Substitutions in an antibody Fv against a Listeria RidA family protein

A single lysine stood among the acidic and hydrophobic side chains of the mostly helical site studied here. The target was a RidA family protein from Listeria booriae, possibly just one domain of it, and the binder was an antibody Fv with a heavy and a light chain. None of these binders was made or assayed, so every structure and every effect on binding is a computed prediction.

Target sequence: MKKSRNPKNIHPPLANYVHQIEINNPMKVLILSGQIGMNQEQVIPNDSVEQWEIALANIKANIEAANLEVADITKMTFYVVEPIESSIRGSILDNFFAGHKPCMTYLQIKALANPALKVEIDVEIYK

Starting design: VH: EVQLVESGGGLVQPGGSLRLSCAASGFTFSHYAMSWVRQAPGKGPEWVANINRTGSTTHYVDSVKGRFTISRDNAKNSLYLQMNSLRAEDTAVYYCARVMYGRKGFDYWGQGTLVTVSS VL: DIQMTQSPSSLSASVGDRVTVTCRASEFIRGDLNWYQQKPGKAPKVLIYAAKALQSGVPSRFSGSGSGTDFTLTISSLQPEDFATYYCQQERKLPLTFGQGTKLEIK

Here is the predicted structure of the unmutated complex.
Amino acid sequence: MKKSRNPKNIHPPLANYVHQIEINNPMKVLILSGQIGMNQEQVIPNDSVEQWEIALANIKANIEAANLEVADITKMTFYVVEPIESSIRGSILDNFFAGHKPCMTYLQIKALANPALKVEIDVEIYK
Amino acid sequence: EVQLVESGGGLVQPGGSLRLSCAASGFTFSHYAMSWVRQAPGKGPEWVANINRTGSTTHYVDSVKGRFTISRDNAKNSLYLQMNSLRAEDTAVYYCARVMYGRKGFDYWGQGTLVTVSS
Amino acid sequence: DIQMTQSPSSLSASVGDRVTVTCRASEFIRGDLNWYQQKPGKAPKVLIYAAKALQSGVPSRFSGSGSGTDFTLTISSLQPEDFATYYCQQERKLPLTFGQGTKLEIK
């Protein structure tokens, strides 16, 4: 059982996320390793937006391999070296989630393990 | 307002060549992957080719591989399709289309340019 | 390649009618389906993405449903501007493929 909440006595969410998701007795838990903007040919494009799109596609592929869907995502954490423009980020995530609102943490960080990487994304699912 | 204007269509004999152009305005062209989609008279659309934002990655439908080349010039806000070894079955209206962020669908299309391949 | 089959190929309806159009994929595409509207002499316009999500600026009388292989576009109360041809398109695999269309005509 999952229940989303935005308590009224704190600030509203600043984007299309929820403050909390309460989970009771999950039937399935899926934890992903951090997903990066590397394609099947092991190419990391120089463009930040392309890395975001590849990382999200890799997330979707992982989730589908477990017979889950993007709407099952509970928590997403973004580790960002080079930020993309906020309206572009919003469009990417809105189109990816298609109305679903997970919990989110967004961090600007100094570096990732491979210096070509501009974003890494963690995902947790409790269904 | 987003505008995509195609040009370069016309009548050509089988085996001939054409180069299509698409002029983009009203958005930051270099921020979007782009596509060519064609539609033969009385038929549904057929995806032809995609190109990523930088031009470094392209994909083609099998029927045009080796004959068509998609390219872009981000400094000129322009998308191109070089069409060689044209066949009668290439006859269609060719649309320039903008790829939705994070998806493979098309949120804006031009009005199209007609290519007719006929002896 | 994934074939997309639409039915019916055409239909006639009156303003105010509830209309449904179906689309079947030849293999499982989960929810990776888009719907487009095309009026004569115009380019297609996206209405619905991810099978069910309404594109910004599209009237709420349009809705999408389905998952897997069978999908439906519904217009809850037909308006004069809705007479057009409707196409589905899968975005699961390259090559991207469209249905052959459903033409909606005024009665």
């Amino acid at each position: 059982m999952k229940k989303s909440r935005n308590p009224k006595n704190i600030h509203p969410p600043l984007a299309n996320y929820v403050h909390q998701i309460e989970i009771n007795n999950p039937m399935k838990v899926l934890i992903l390793s951090g997903q990066i903007g590397m394609n099947q040919e092991q190419v990391i494009p120089n463009d930040s937006v392309e890395q975001w799109e590849i990382a999200l596609a890799n997330i979707k592929a992982n989730i589908e391999a477990a017979n889950l869907e993007v709407a099952d995502i509970t928590k997403m954490t973004f580790y960002v070296v080079e930020p993309i423009e906020s309206s572009i980020r919003g469009s990417i995530l809105d189109n990816f989630f298609a109305g679903h609102k997970p919990c989110m943490t967004y961090l600007q960080i100094k570096a990732l393990a491979n210096p070509a990487l501009k974003v890494e994304i963690d995902v947790e699912i409790y269904k | 307002e987003v505008q995509l204007v195609e040009s370069g269509g016309g009548l050509v004999q089988p085996g001939g060549s054409l180069r299509l152009s698409c002029a983009a305005s009203g958005f930051t062209f270099s921020h979007y992957a782009m596509s060519w989609v064609r539609q033969a008279p009385g038929k549904g659309p057929e995806w032809v080719a995609n190109i990523n934002r930088t031009g470094s990655t392209t994909h083609y439908v099998d029927s045009v591989k080796g004959r068509f080349t998609i390219s872009r010039d981000n400094a000129k806000n322009s998308l191109y399709l070089q069409m060689n070894s044209l066949r009668a079955e290439d006859t269609a209206v060719y649309y320039c289309a903008r790829v939705m962020y994070g998806r493979k669908g098309f949120d804006y299309w031009g009005q199209g340019t007609l290519v007719t391949v006929s002896s | 390649d994934i074939q997309m089959t639409q039915s019916p190929s055409s239909l006639s309806a009156s303003v105010g009618d509830r209309v449904t159009v179906t689309c079947r994929a030849s293999e499982f595409i989960r929810g990776d389906l888009n719907w487009y509207q095309q009026k004569p002499g115009k380019a297609p316009k996206v209405l619905i993405y991810a099978a069910k999500a309404l594109q910004s600026g599209v009237p709420s009388r349009f809705s999408g449903s389905g998952s897997g292989t069978d999908f439906t576009l519904t217009i809850s109360s037909l308006q004069p501007e809705d007479f057009a041809t409707y196409y589905c398109q899968q975005e699961r695999k390259l090559p991207l493929t469209f249905g052959q269309g459903t033409k909606l005509e005024i009665k």

Residues were numbered sequentially along each chain, not by an antibody convention. In the starting model, the heavy chain faced target Asp47, Val49, Glu50 and Glu53, along with a stretch from Ile88 to Asn95. The light chain met target Asn95 and Ala98, the lysine, Lys60, and nearby Glu64. A script chose the substitutions, and each candidate was built on and compared with the running best, initially the starting design.

The first candidate changed light Arg30 to His, in CDR-L1, and its predicted interface was likely better than that of the running best. Arginine had both rested against target Glu64 and formed a salt bridge with it, while histidine kept only the packing. The contacts did not explain the gain. Possibly the bridge was worth little, since light Arg92 also paired with Glu64, and a largely neutral ring eased the crowding of positive charge near target Lys60. His30 was carried forward.

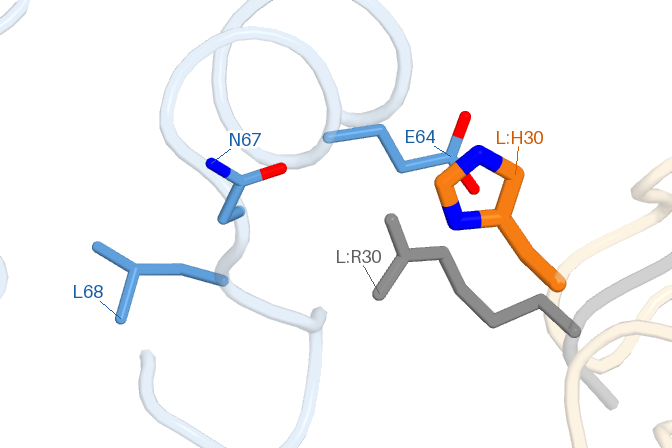
Light Arg30 to His near target Glu64, Asn67 and Leu68, with the old side chain gray, the new one orange and target residues blue. Only one of the repeated predictions is pictured each time, with dashes for its possible hydrogen bonds; some don't hold up in repeat predictions, and the text doesn't count them.

Light Asp32 to Ile, in the same loop, was predicted to be strongly unfavorable. Aspartate had formed a salt bridge with target Lys60, despite lying close to the like charge of Glu64. With isoleucine, the complex could not be modelled reliably, so there were no new contacts to read. Putting a hydrocarbon beside the lysine in place of its charged partner may have removed an anchor for the light chain. Asp32 stayed.

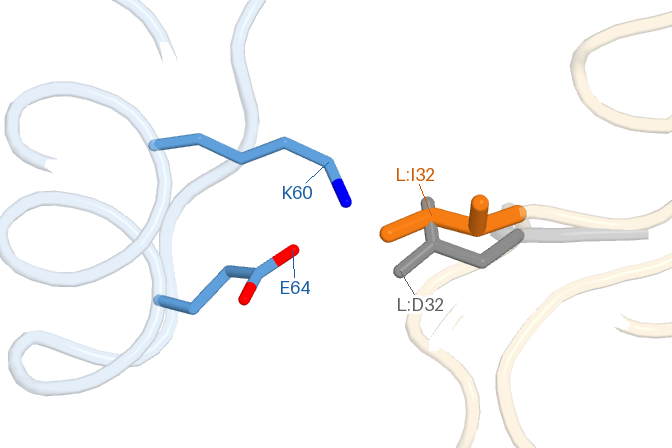
Light Asp32 to Ile, laid onto the earlier design's pose, with target Lys60 and Glu64.

Light His30 to Phe was best thought of as neutral for predicted binding. Phenylalanine lay against target Glu64 as histidine had. Their similar performance suggested that a ring was enough here and that histidine's polar nitrogens added little. The running best kept His30.

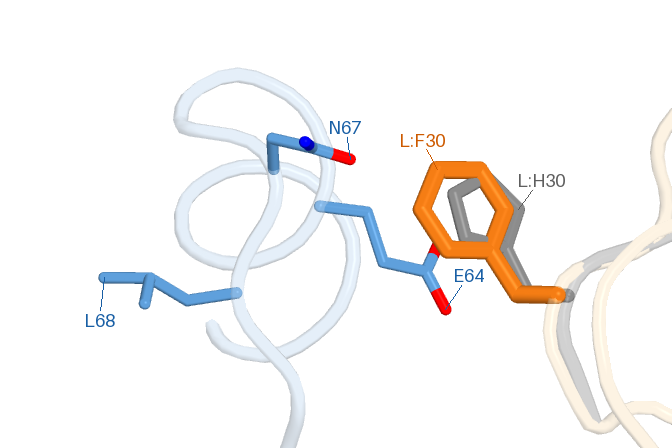
Light His30 to Phe beside target Glu64, Asn67 and Leu68.

The next candidate changed light Tyr49 to His, a framework position, and here the substitution lowered predicted binding. Tyrosine had packed against target Asn95 and Ala98, whereas the smaller ring only grazed those two and Asp94. Heavy Arg103 also came close to the like charge of target Lys60. The lost packing seemed the simplest explanation, and Tyr49 was retained.

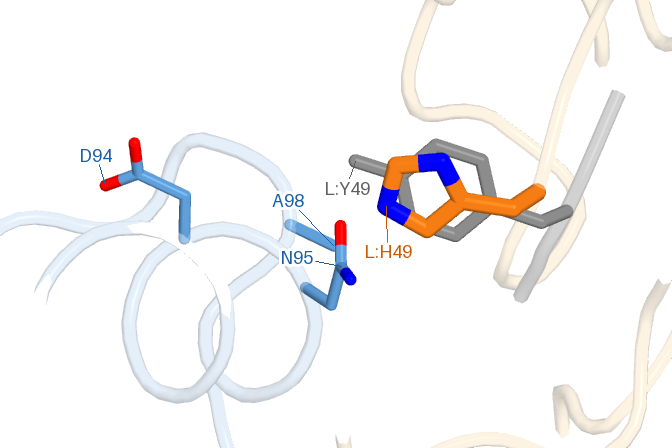
Light Tyr49 to His with target Asp94, Asn95 and Ala98.

Light Tyr49 to Asn probably left the modelled binder holding the target less tightly. Of tyrosine's contacts, only a faint one with target Ala98 survived, and heavy Arg103 again approached target Lys60. Both smaller polar replacements thus pointed to a need for tyrosine's reach and broad aromatic face. Tyr49 remained.

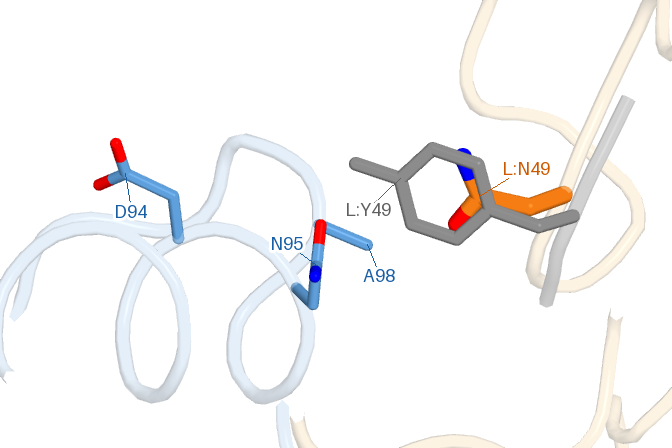
Light Tyr49 to Asn with target Asp94, Asn95 and Ala98.

Heavy Met100 to Tyr, in CDR-H3, appeared to impair predicted binding severely. Methionine had only brushed target Asn95, yet the tyrosine variant gave no trustworthy placement on the target. So faint a contact could not account for the loss. A rigid, bulky ring may have fitted poorly where a flexible chain had lain, disturbing the neighbouring loop residues that did engage the target. Met100 was kept.

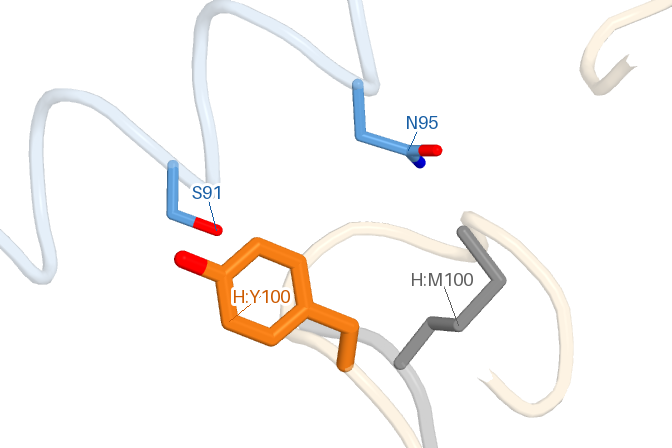
Heavy Met100 to Tyr near target Ser91 and Asn95.

With heavy Thr54 to Ser, in CDR-H2, the computed interface was likely on a par with that of the running best. Threonine had made no consistent target contact, and serine just skimmed target Glu50. The methyl group apparently mattered little at this edge of the site, and Thr54 stayed.

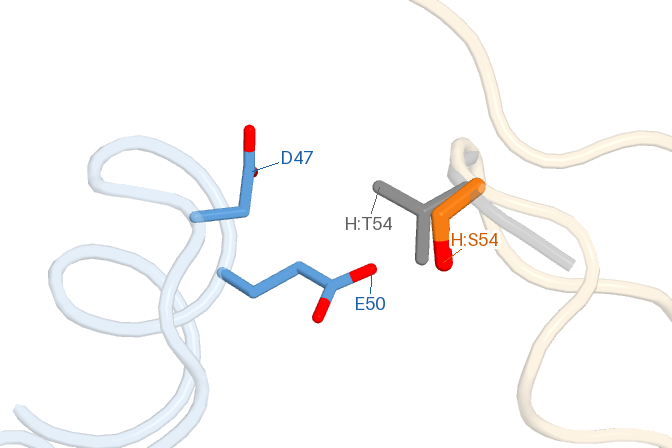
Heavy Thr54 to Ser near target Asp47 and Glu50.

Heavy Tyr101 to Leu, in CDR-H3, came out favorable in the prediction. Both residues packed against target Ile88, Ser91 and Ile92, and both made a backbone hydrogen bond with Asn95, so the contacts alone did not show why. A compact aliphatic side chain may have nestled against the two isoleucines more comfortably than a long ring with a polar tip. Leu101 entered the running best.

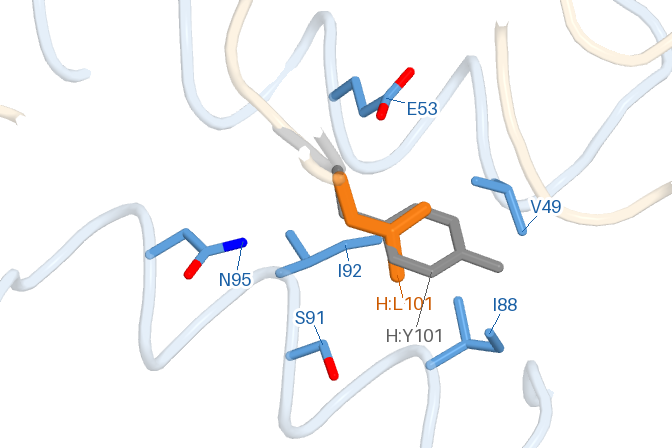
Heavy Tyr101 to Leu among target Val49, Glu53, Ile88, Ser91, Ile92 and Asn95.

Heavy Leu101 to Ile amounted to a neutral substitution for expected binding. The packing on target Ile88, Ser91 and Ile92 persisted, as did the backbone bond with Asn95. This fitted a preference for a medium-sized aliphatic residue, wherever it branched. Leu101 was left in place.

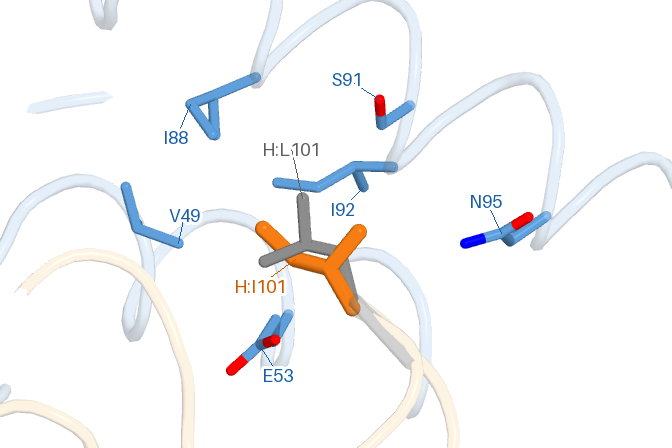
Heavy Leu101 to Ile among target Val49, Glu53, Ile88, Ser91, Ile92 and Asn95.

One position along, heavy Gly102 to Val raised predicted binding. Glycine had offered only a backbone hydrogen bond to target Glu53. Valine preserved that bond and added packing against target Ile92 and Phe96, while heavy Arg103 gained a hydrogen bond to the Phe96 backbone. The new side chain presumably covered hydrophobic surface that glycine had left open, and it may also have steadied the loop. Val102 was carried forward.

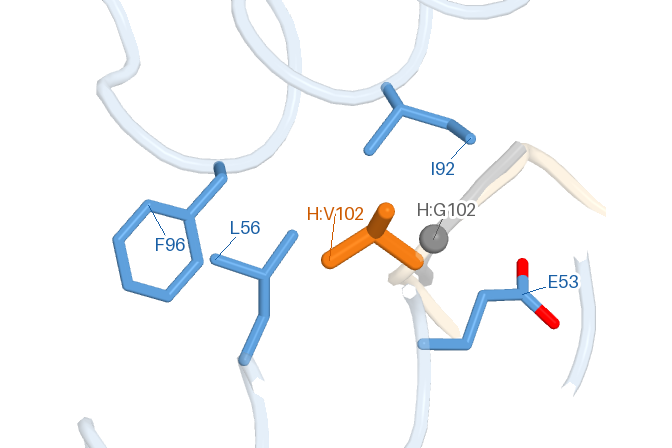
Heavy Gly102 to Val with target Glu53, Leu56, Ile92 and Phe96.

Light Gly31 to Lys, in CDR-L1, probably left the binder holding on about as tightly in the model. Glycine had no regular partner on the target, while lysine reached target Glu69 for a salt bridge, and heavy Arg53 picked up packing against target Glu50. An exposed ion pair often barely repays the cost of shedding water and fixing a flexible side chain, which may have been the case here. Gly31 stayed.

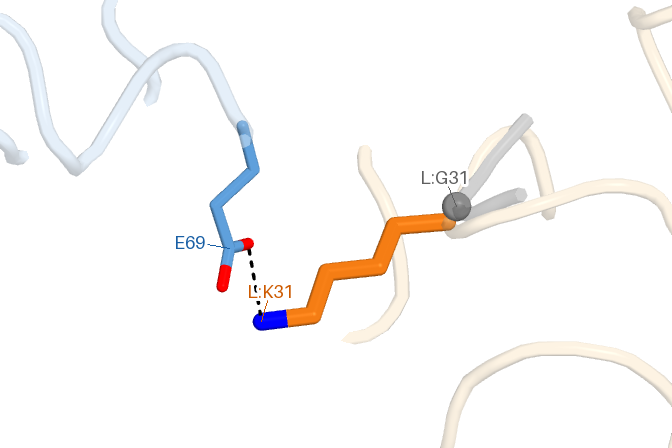
Light Gly31 to Lys with target Glu69.

Light Glu91 to Asp, in CDR-L3, appeared to have no real effect on computed binding. Neither acid made a lasting contact with the target, so shortening the side chain while keeping its charge presumably left the interface alone. Glu91 was retained.

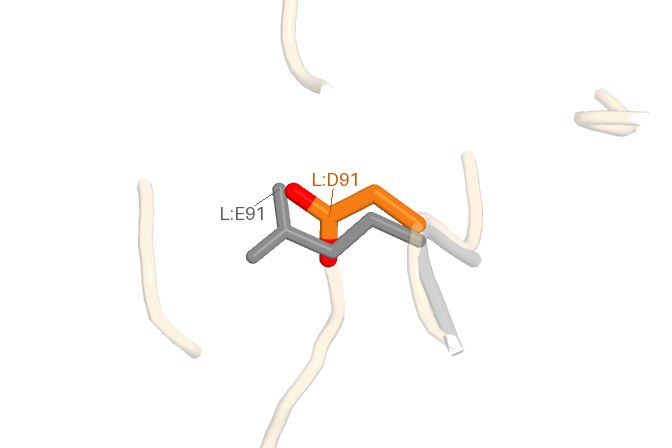
Light Glu91 to Asp, with no target residue near enough to draw.

For heavy Thr28 to Ile, in CDR-H1, the predicted interface was likely equal to that of the running best. Neither residue engaged the target consistently, so the added hydrophobic surface apparently had nothing to cover. Thr28 remained.

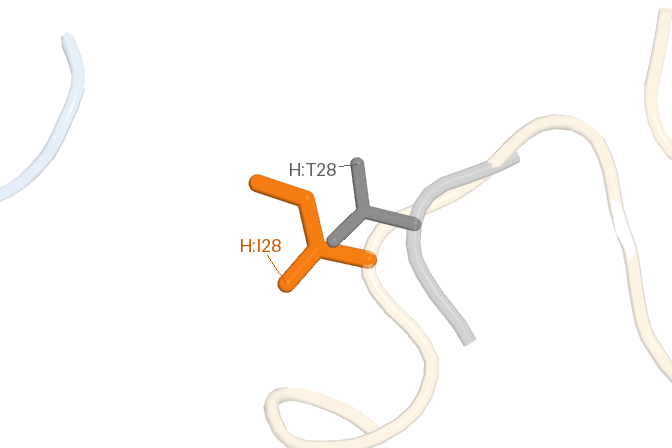
Heavy Thr28 to Ile, with no target residue close enough to show.

Heavy Thr58 to Ile, in CDR-H2, was predicted to make essentially no difference. This position also lacked a stable target contact before and after, which probably made the choice of hydroxyl or hydrocarbon unimportant. Thr58 was kept.

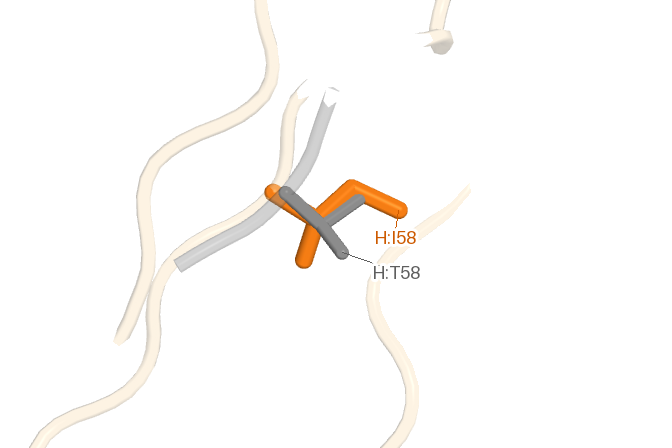
Heavy Thr58 to Ile, with no target residue within drawing range.

Heavy Tyr32 to Phe, in CDR-H1, could be regarded as neutral for modelled binding. Tyrosine had made glancing contact with target Ile88, and phenylalanine packed against it more fully. That may have added little because heavy His31 and Leu101 already lay against the same isoleucine. Tyr32 stayed.

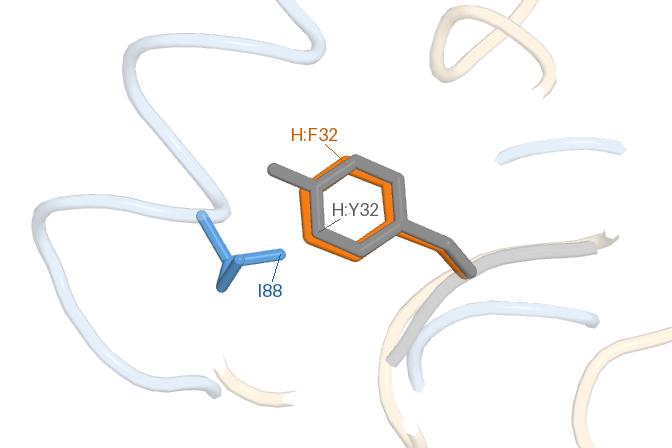
Heavy Tyr32 to Phe beside target Ile88.

The best design overall combined light Arg30 to His, heavy Tyr101 to Leu and heavy Gly102 to Val. Its predicted binding was far better than that of the starting design, and its interface was modelled with confidence.

Final design: VH: EVQLVESGGGLVQPGGSLRLSCAASGFTFSHYAMSWVRQAPGKGPEWVANINRTGSTTHYVDSVKGRFTISRDNAKNSLYLQMNSLRAEDTAVYYCARVMLVRKGFDYWGQGTLVTVSS VL: DIQMTQSPSSLSASVGDRVTVTCRASEFIHGDLNWYQQKPGKAPKVLIYAAKALQSGVPSRFSGSGSGTDFTLTISSLQPEDFATYYCQQERKLPLTFGQGTKLEIK

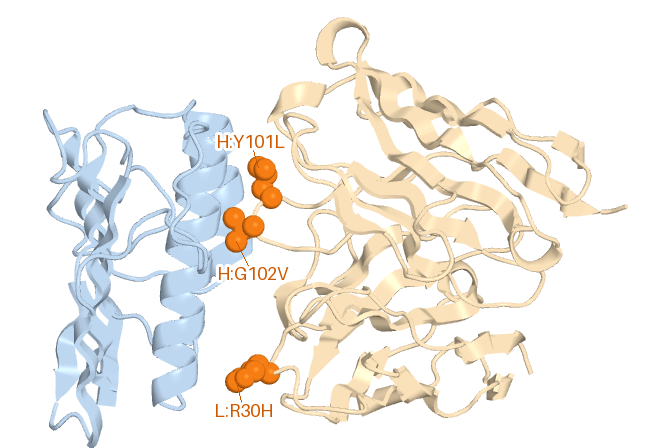
The whole final complex, with the target pale blue, the binder pale orange and the side chains that differ from the start as orange spheres.

The predictions favored a binder that covered target Ile88, Ile92 and Phe96 with compact aliphatic side chains: leucine or isoleucine at heavy 101 and valine at heavy 102. Hydrogen bonds involving backbone atoms framed this patch, from those two positions to target Asn95 and Glu53, and from heavy Arg103 to the main chain of Asn95 and Phe96. Alongside, heavy His31 packed on target Ile88, and heavy Arg53 paired with target Asp47 and Glu53, though neither was varied.

On the light chain, the models favored an acid at position 32 facing target Lys60 and a large aromatic residue at 49 over target Asn95 and Ala98. At light 30, histidine or phenylalanine against target Glu64 was preferred to arginine, with light Arg92 supplying the salt bridge. The changes to avoid, by these predictions, were a hydrophobic replacement for light Asp32, smaller polar residues at light 49 and a bulky ring at heavy 100. An extra salt bridge at the rim, or added hydrophobicity where the target was out of reach, brought no expected gain.